The target was a DnaB-like helicase N-terminal domain-containing protein from Nostoc.

Target sequence: MIVIPYTYTEEPNFKPDNNRLPPCNTEAEELVLGGIFLDPNAIYQVKDRLRPEHFYIGAHKDIYQACLSVCKKGLPTGGPSGLLHVTSWLSDHDLLARIGGRNKLATLVDRTVSAVNIDSLAGLIIINANRREVIRTANELEYLAYDTQTEWTDICVAFENKTLKRKSAHREENGS

Starting minibinder sequence: MSKKMTDEEFYELGLKRAKELYEKYGPDDKELKKDFYDLKNDLEEAKEDMEYVIAALKLFLRKYDQ

Modelled complex:
Amino acid sequence: MIVIPYTYTEEPNFKPDNNRLPPCNTEAEELVLGGIFLDPNAIYQVKDRLRPEHFYIGAHKDIYQACLSVCKKGLPTGGPSGLLHVTSWLSDHDLLARIGGRNKLATLVDRTVSAVNIDSLAGLIIINANRREVIRTANELEYLAYDTQTEWTDICVAFENKTLKRKSAHREENGS
Amino acid sequence: MSKKMTDEEFYELGLKRAKELYEKYGPDDKELKKDFYDLKNDLEEAKEDMEYVIAALKLFLRKYDQ
Repeated sequence: MIVIPYTYTEEPNFKPDNNRLPPCNTEAEELVLGGIFLDPNAIYQVKDRLRPEHFYIGAHKDIYQACLSVCKKGLPTGGPSGLLHVTSWLSDHDLLARIGGRNKLATLVDRTVSAVNIDSLAGLIIINANRREVIRTANELEYLAYDTQTEWTDICVAFENKTLKRKSAHREENGS
Repeated sequence: MSKKMTDEEFYELGLKRAKELYEKYGPDDKELKKDFYDLKNDLEEAKEDMEYVIAALKLFLRKYDQ
């Protein structure tokens, strides 16, 4: 399922009628991406642990995916050539308009003055993504519990599998 | 309040400075040559988006204008 950007649509698995804001830090997301554009070496500080699905805003997810793809080709993601490479990747994949166009990319560059804290900011993005995954798991387990057509043993297996994955995600946050 | 440089003024001065750096150091710096070529392509493709072309210039000057 394609996730629509936060400024347009929230993630579908949250329950906004509880009037609680979903766990996210959109400023940290912007500063990480801007830092990648400022410093060609910044992505290497985070690429081993920060994944596109950690981003709450769909535009940020797509931009980061572009950065990873450019990096995988051995091309810079930051500095003067990096902005061109990322913009071209987004255009070639019909994503440039969806993420907010060249104006969005310019805003990320303009708002960011340094890439020094990029690793710490990635940690904030990951922690909030893992909190959102805990919420999603709880919703799925609640749904399964109400489904009386599902075999009890299948519910027990799902509960064990989903909670074990939560422990692994928690350790990744603490190990950062 | 002091008057800020307009986007058009920054573009003109920034591009002039980028060309000076290219002319001075470009013959001996392959990375600068490639970055300047990529900058020119980016500016040409995005000439209707002033905020983007300014961002591209800022990245070039940040790297080469010491």

All structures and binding effects described here were computed, so however plausible, they remain predictions without any measurement behind them.

The first variant put proline in place of the binder's Lys3 and lysine in place of its Asn41, and the modelled interface improved. Position 3, in a loop, made no lasting contact with the target in either form. Asn41, on helix 2, had made none either, whereas the longer lysine just reached the target's Leu84. The binder's Tyr52 also gained a hydrogen bond to the backbone of the target's Leu83, although it lost contact with Leu105, and the binder's Leu59 lost the target's Gly79. The lysine's aliphatic stem may have helped cover Leu84, but the two edits could not be credited separately. Both were carried forward in the new incumbent.

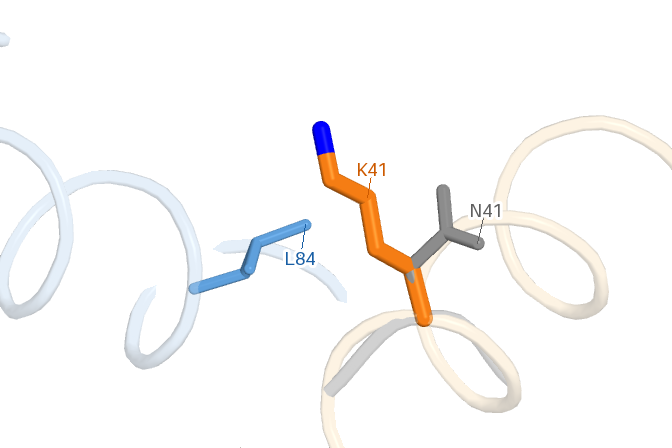
Lysine in place of the binder's Asn41 beside the target's Leu84, with the old side chain gray, the new one orange and target residues blue. Throughout, dashed lines are the polar contacts of just the one model drawn; a bond that most other predictions lack is treated as absent in the text.

With lysine in place of Asp38 and tyrosine in place of Glu44, both on the binder's helix 2, predicted affinity was far lower. Asp38 had hydrogen-bonded to the target's Ser81 while lying against both Ser81 and Leu84. Lysine still touched those residues but made no such bond, and Tyr52 lost its backbone bond to the target's Leu83. Position 44 stayed off the interface. A short carboxylate is a good acceptor for a serine hydroxyl, so its loss was the likelier cause, though the tyrosine could have contributed. Neither edit was kept.

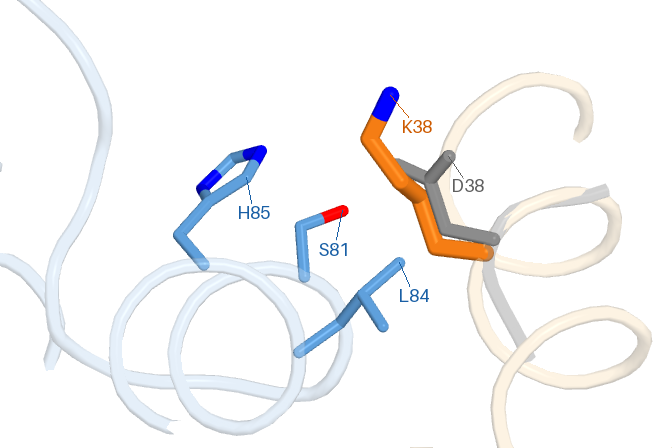
Lysine in place of the binder's Asp38, with the target's Ser81, Leu84 and His85.

Next came glutamate in place of the binder's Asp49 and methionine in place of its Tyr64, a variant that scored far below the incumbent. Asp49, in the loop before helix 3, had rested against the target's Arg102, while Tyr64, near the end of that helix, had only grazed the target's Pro80. The variant could not be placed reliably on the target, leaving no new contacts to interpret and no way to apportion the damage from this pair alone. Both edits were dropped.

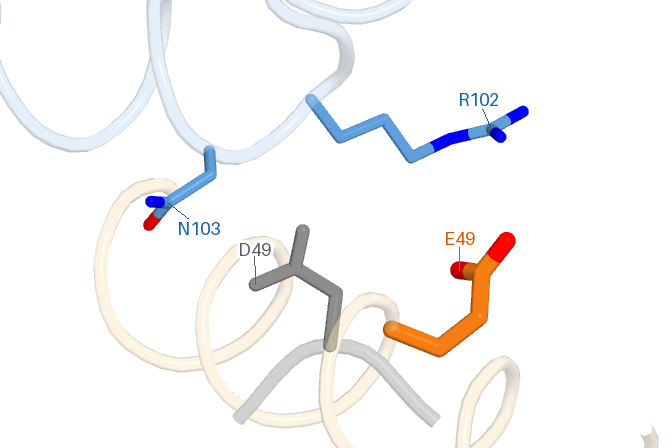
Glutamate in place of the binder's Asp49, with the target's Arg102 and Asn103.

Isoleucine in place of the binder's Asp42 made the design much more likely to bind, by the model. Both side chains, projecting from helix 2, lay against the target's Leu84, so what changed was the chemistry of the contact. A carboxylate pressed against leucine gives up water and gets no polar partner in return, whereas isoleucine can bury nonpolar surface there, which probably explained the gain. Elsewhere, the binder's Asp35 gained a hydrogen bond to the backbone of the target's Ser81, Asp49 formed a salt bridge with the target's Arg102, and Leu59 regained the target's Gly79. Tyr52 lost its backbone bond to the target's Leu83, and the binder's Lys63 came away from Pro80. This variant became the incumbent.

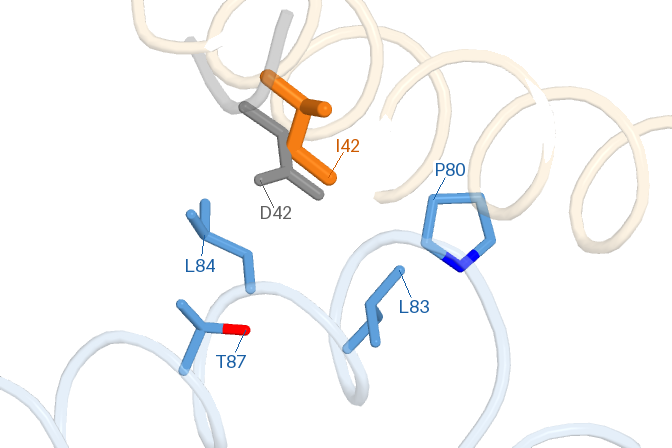
Isoleucine in place of the binder's Asp42, with the target's Pro80, Leu83, Leu84 and Thr87.

When tryptophan stood in place of the binder's Leu59, the modelled interface deteriorated sharply. From helix 3, the leucine had nestled among the target's Phe37, Leu38, Gly79, Pro80, Leu83 and Val109. With tryptophan, no trustworthy binding arrangement emerged. The pocket is hydrophobic, but it was presumably already well filled and could not take a broad, rigid indole. Leucine stayed.

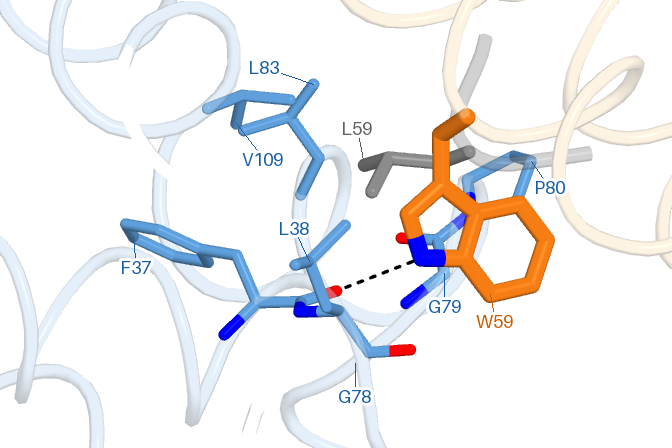
Tryptophan in place of the binder's Leu59, with the target's Phe37, Leu38, Gly78, Gly79, Pro80, Leu83 and Val109.

Glutamate in place of the binder's Asp49, this time alone, left predicted affinity essentially unchanged. The longer acid kept both the packing and the salt bridge with the target's Arg102, although the binder's Ala46 lost touch with that arginine. Either acid apparently served. This cast suspicion for the earlier collapse on methionine at position 64, or on the combination, with the caveat that the earlier variant lacked Ile42. The incumbent was retained.

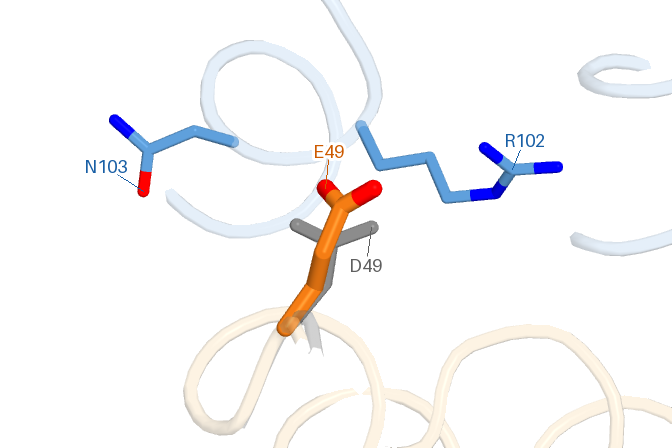
Glutamate in place of the binder's Asp49, near the target's Arg102 and Asn103.

For aspartate in place of the binder's Glu51, the predicted effect was neutral. Glu51, early in helix 3, had only brushed the target's Asn103 and Ala106. The shorter aspartate settled against both and hydrogen-bonded to Asn103. A polar bond at the edge of an interface often just replaces one to water, which may be why the added contact brought no benefit. The edit was not adopted.

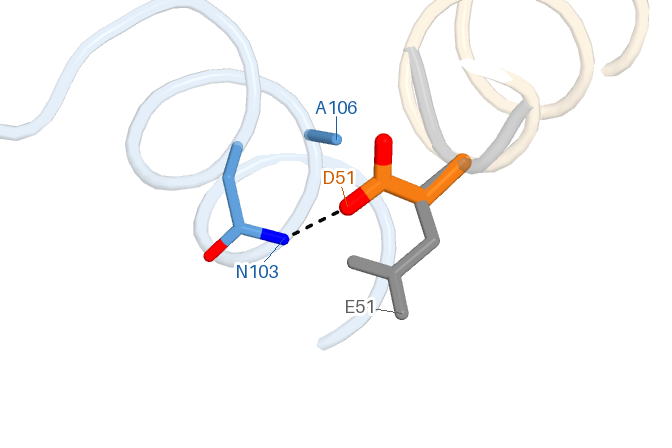
Aspartate in place of the binder's Glu51, with the target's Asn103 and Ala106.

A variant with valine in place of the binder's Arg62 scored level with the incumbent. Both residues, on helix 3, leaned on the target's Leu38, suggesting that this contact needed some aliphatic surface but not the charge. Nearby, the binder's Lys58 traded its salt bridge with the target's Asp110 for hydrogen bonds to the backbone of Val109 and Thr112. Arginine was kept.

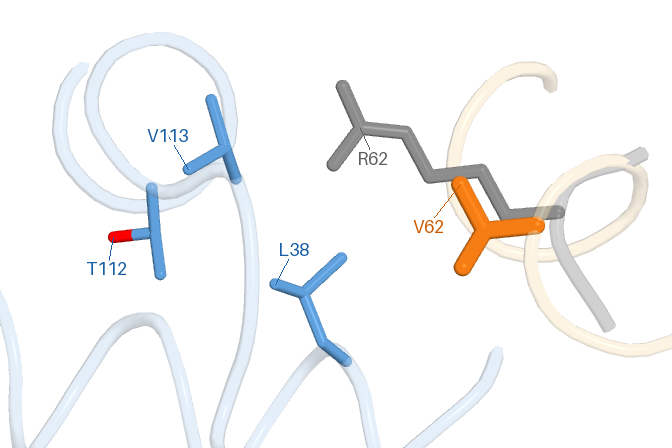
Valine in place of the binder's Arg62, with the target's Leu38, Thr112 and Val113.

The modelled interface neither improved nor deteriorated with asparagine in place of the binder's Ala46. In the loop after helix 2, alanine had simply touched the target's Arg102, and asparagine added a hydrogen bond to it. However, the binder's Asp49 lost its packing and salt bridge with the same arginine, and Lys41 left the target's Leu84. The arginine seemed to have swapped one partner for another, and the incumbent stood.

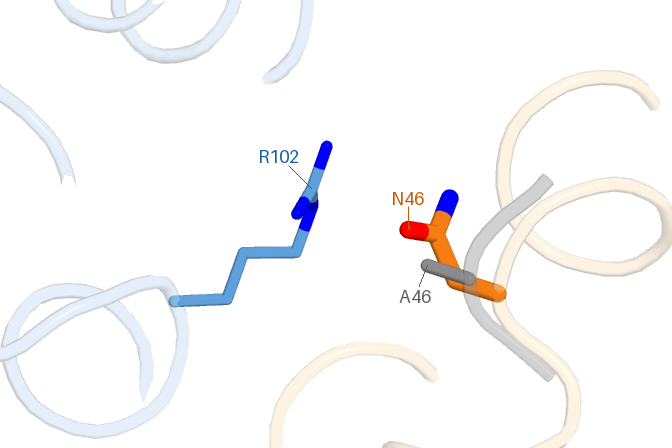
Asparagine in place of the binder's Ala46, with the target's Arg102.

Glycine in place of the binder's Met1 made no appreciable difference to predicted affinity. Neither residue at this chain end held any persistent contact with the target, so there was little to gain or lose. Methionine remained.

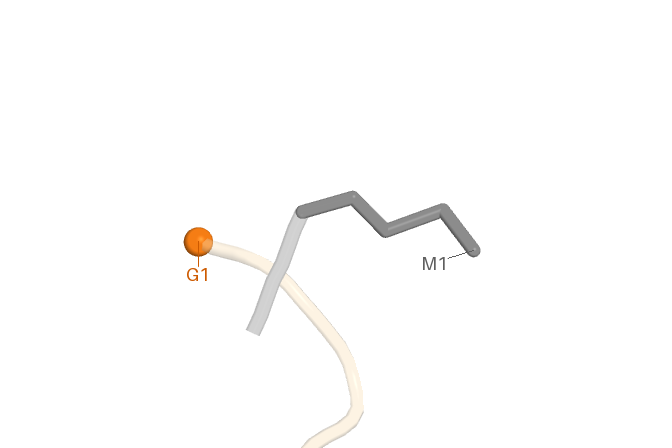
Glycine in place of the binder's Met1, with the old binder laid onto the new pose and no target residue close enough to draw.

With methionine in place of the binder's Ala56, the design was less likely to bind, by the model. The alanine, on helix 3, had made only glancing contact with the target's Pro80 and Leu83, and methionine pressed against both. Helix 2 meanwhile loosened its hold: Asp35 lost its bond to the backbone of the target's Ser81, Asp38 its packing against that serine, and Lys41 its contact with Leu84. The larger side chain may have acted as a wedge, gaining local contact at the expense of the neighboring helix. It was discarded.

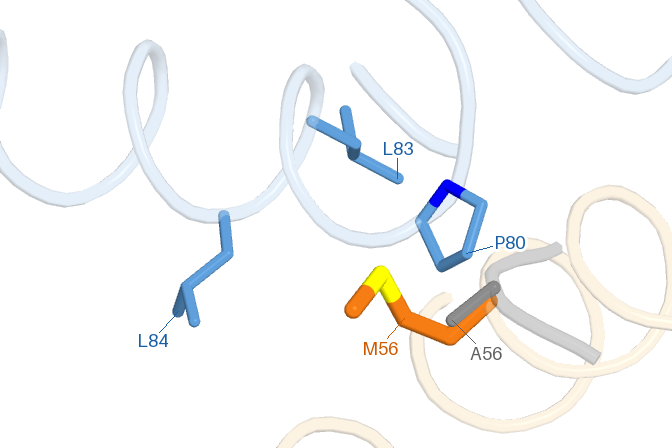
Methionine in place of the binder's Ala56, with the target's Pro80, Leu83 and Leu84.

Aspartate in place of the binder's Tyr37, together with glutamate in place of its Asp49, scored about the same as the incumbent. Position 37, on helix 2, did not engage the target before or after. Glu49 again preserved the salt bridge to the target's Arg102 while Ala46 lost contact with it, just as with that edit alone. Neither edit was carried forward.

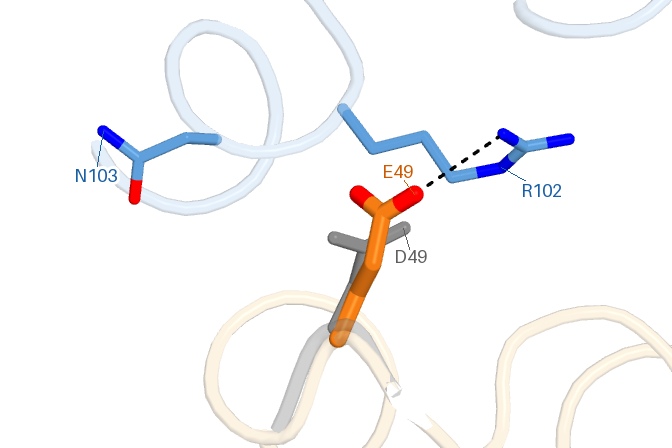
Glutamate in place of the binder's Asp49, shown with the target's Arg102 and Asn103.

Combining glycine in place of the binder's Met1 with asparagine in place of its Ala46 had no clear predicted effect. The chain end stayed clear of the target, and Asn46 again bonded to the target's Arg102 as Asp49 let go of it and Lys41 left the target's Leu84. The pair behaved like the asparagine alone and was set aside.

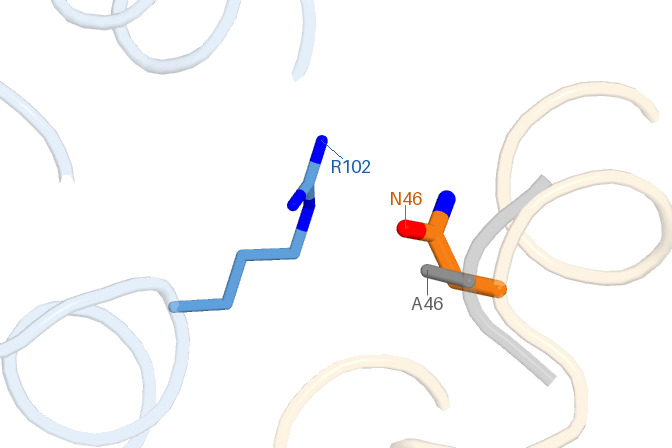
Asparagine in place of the binder's Ala46, beside the target's Arg102.

Predicted affinity held steady with glutamate in place of the binder's Lys34. The lysine, on helix 2, had skimmed the target's Ser81 and His85, whereas the variant made a backbone hydrogen bond between position 34 and Ser81. That a charge reversal mattered so little suggested a peripheral side chain. The incumbent was unchanged.

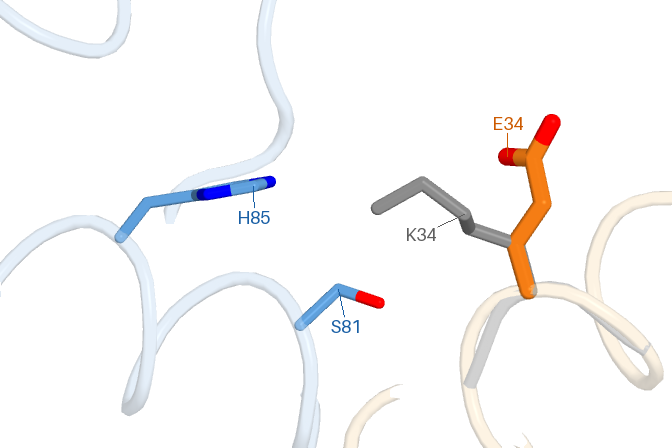
Glutamate in place of the binder's Lys34, with the target's Ser81 and His85.

Asparagine in place of the binder's Ala46 and valine in place of its Arg62 together left the design about as likely to bind, by the model. Val62 maintained the contact with the target's Leu38. Asn46 hydrogen-bonded to the target's Arg102, now without packing against it, and the contacts of Asp49 and Lys41 were lost once more. These individually neutral edits did not add up to a gain, and neither was kept.

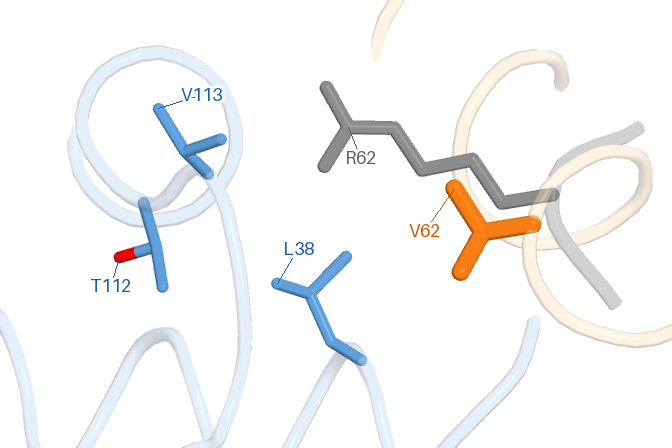
Valine in place of the binder's Arg62, beside the target's Leu38, Thr112 and Val113.

The best design overall therefore carried Pro3, Lys41 and Ile42. It scored far above the starting design, and its interface was predicted with confidence.

Final sequence: MSPKMTDEEFYELGLKRAKELYEKYGPDDKELKKDFYDLKKILEEAKEDMEYVIAALKLFLRKYDQ

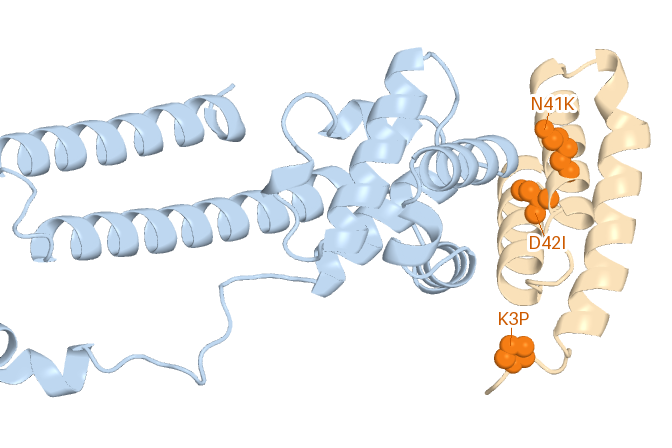
The whole final complex, with the target pale blue, the binder pale orange and the side chains that differ from the start as orange spheres.

Taken together, the predictions favored a binder that covered the target's hydrophobic surface with side chains of the right size. On helix 2, that meant a nonpolar residue such as isoleucine at position 42 against the target's Leu84, with Lys41 alongside. On helix 3, it meant leucine at 59 in the pocket bounded by the target's Phe37, Leu38, Pro80, Leu83 and Val109, and a small residue at 56. The binder's Tyr52, Ala55 and Phe60 completed this face, against the target's Leu83 and Thr87, Ala106 and Val109, and Pro80 respectively, though they were never varied.

Around that core, the favored design offered the target's Ser81 hydrogen bonds from Asp35 and Asp38, and gave Arg102 a polar partner, for which either acid at 49 or asparagine at 46 sufficed. Lys58 paired with the target's Asp110, and position 62 accepted arginine or valine. Extra hydrogen bonds at the rim brought no predicted gain. The models argued against a charge facing Leu84 from position 42 and against added bulk at 56 or 59, and, less certainly because these were tested only in pairs, against replacing the binder's Asp38 with lysine or its Tyr64 with methionine.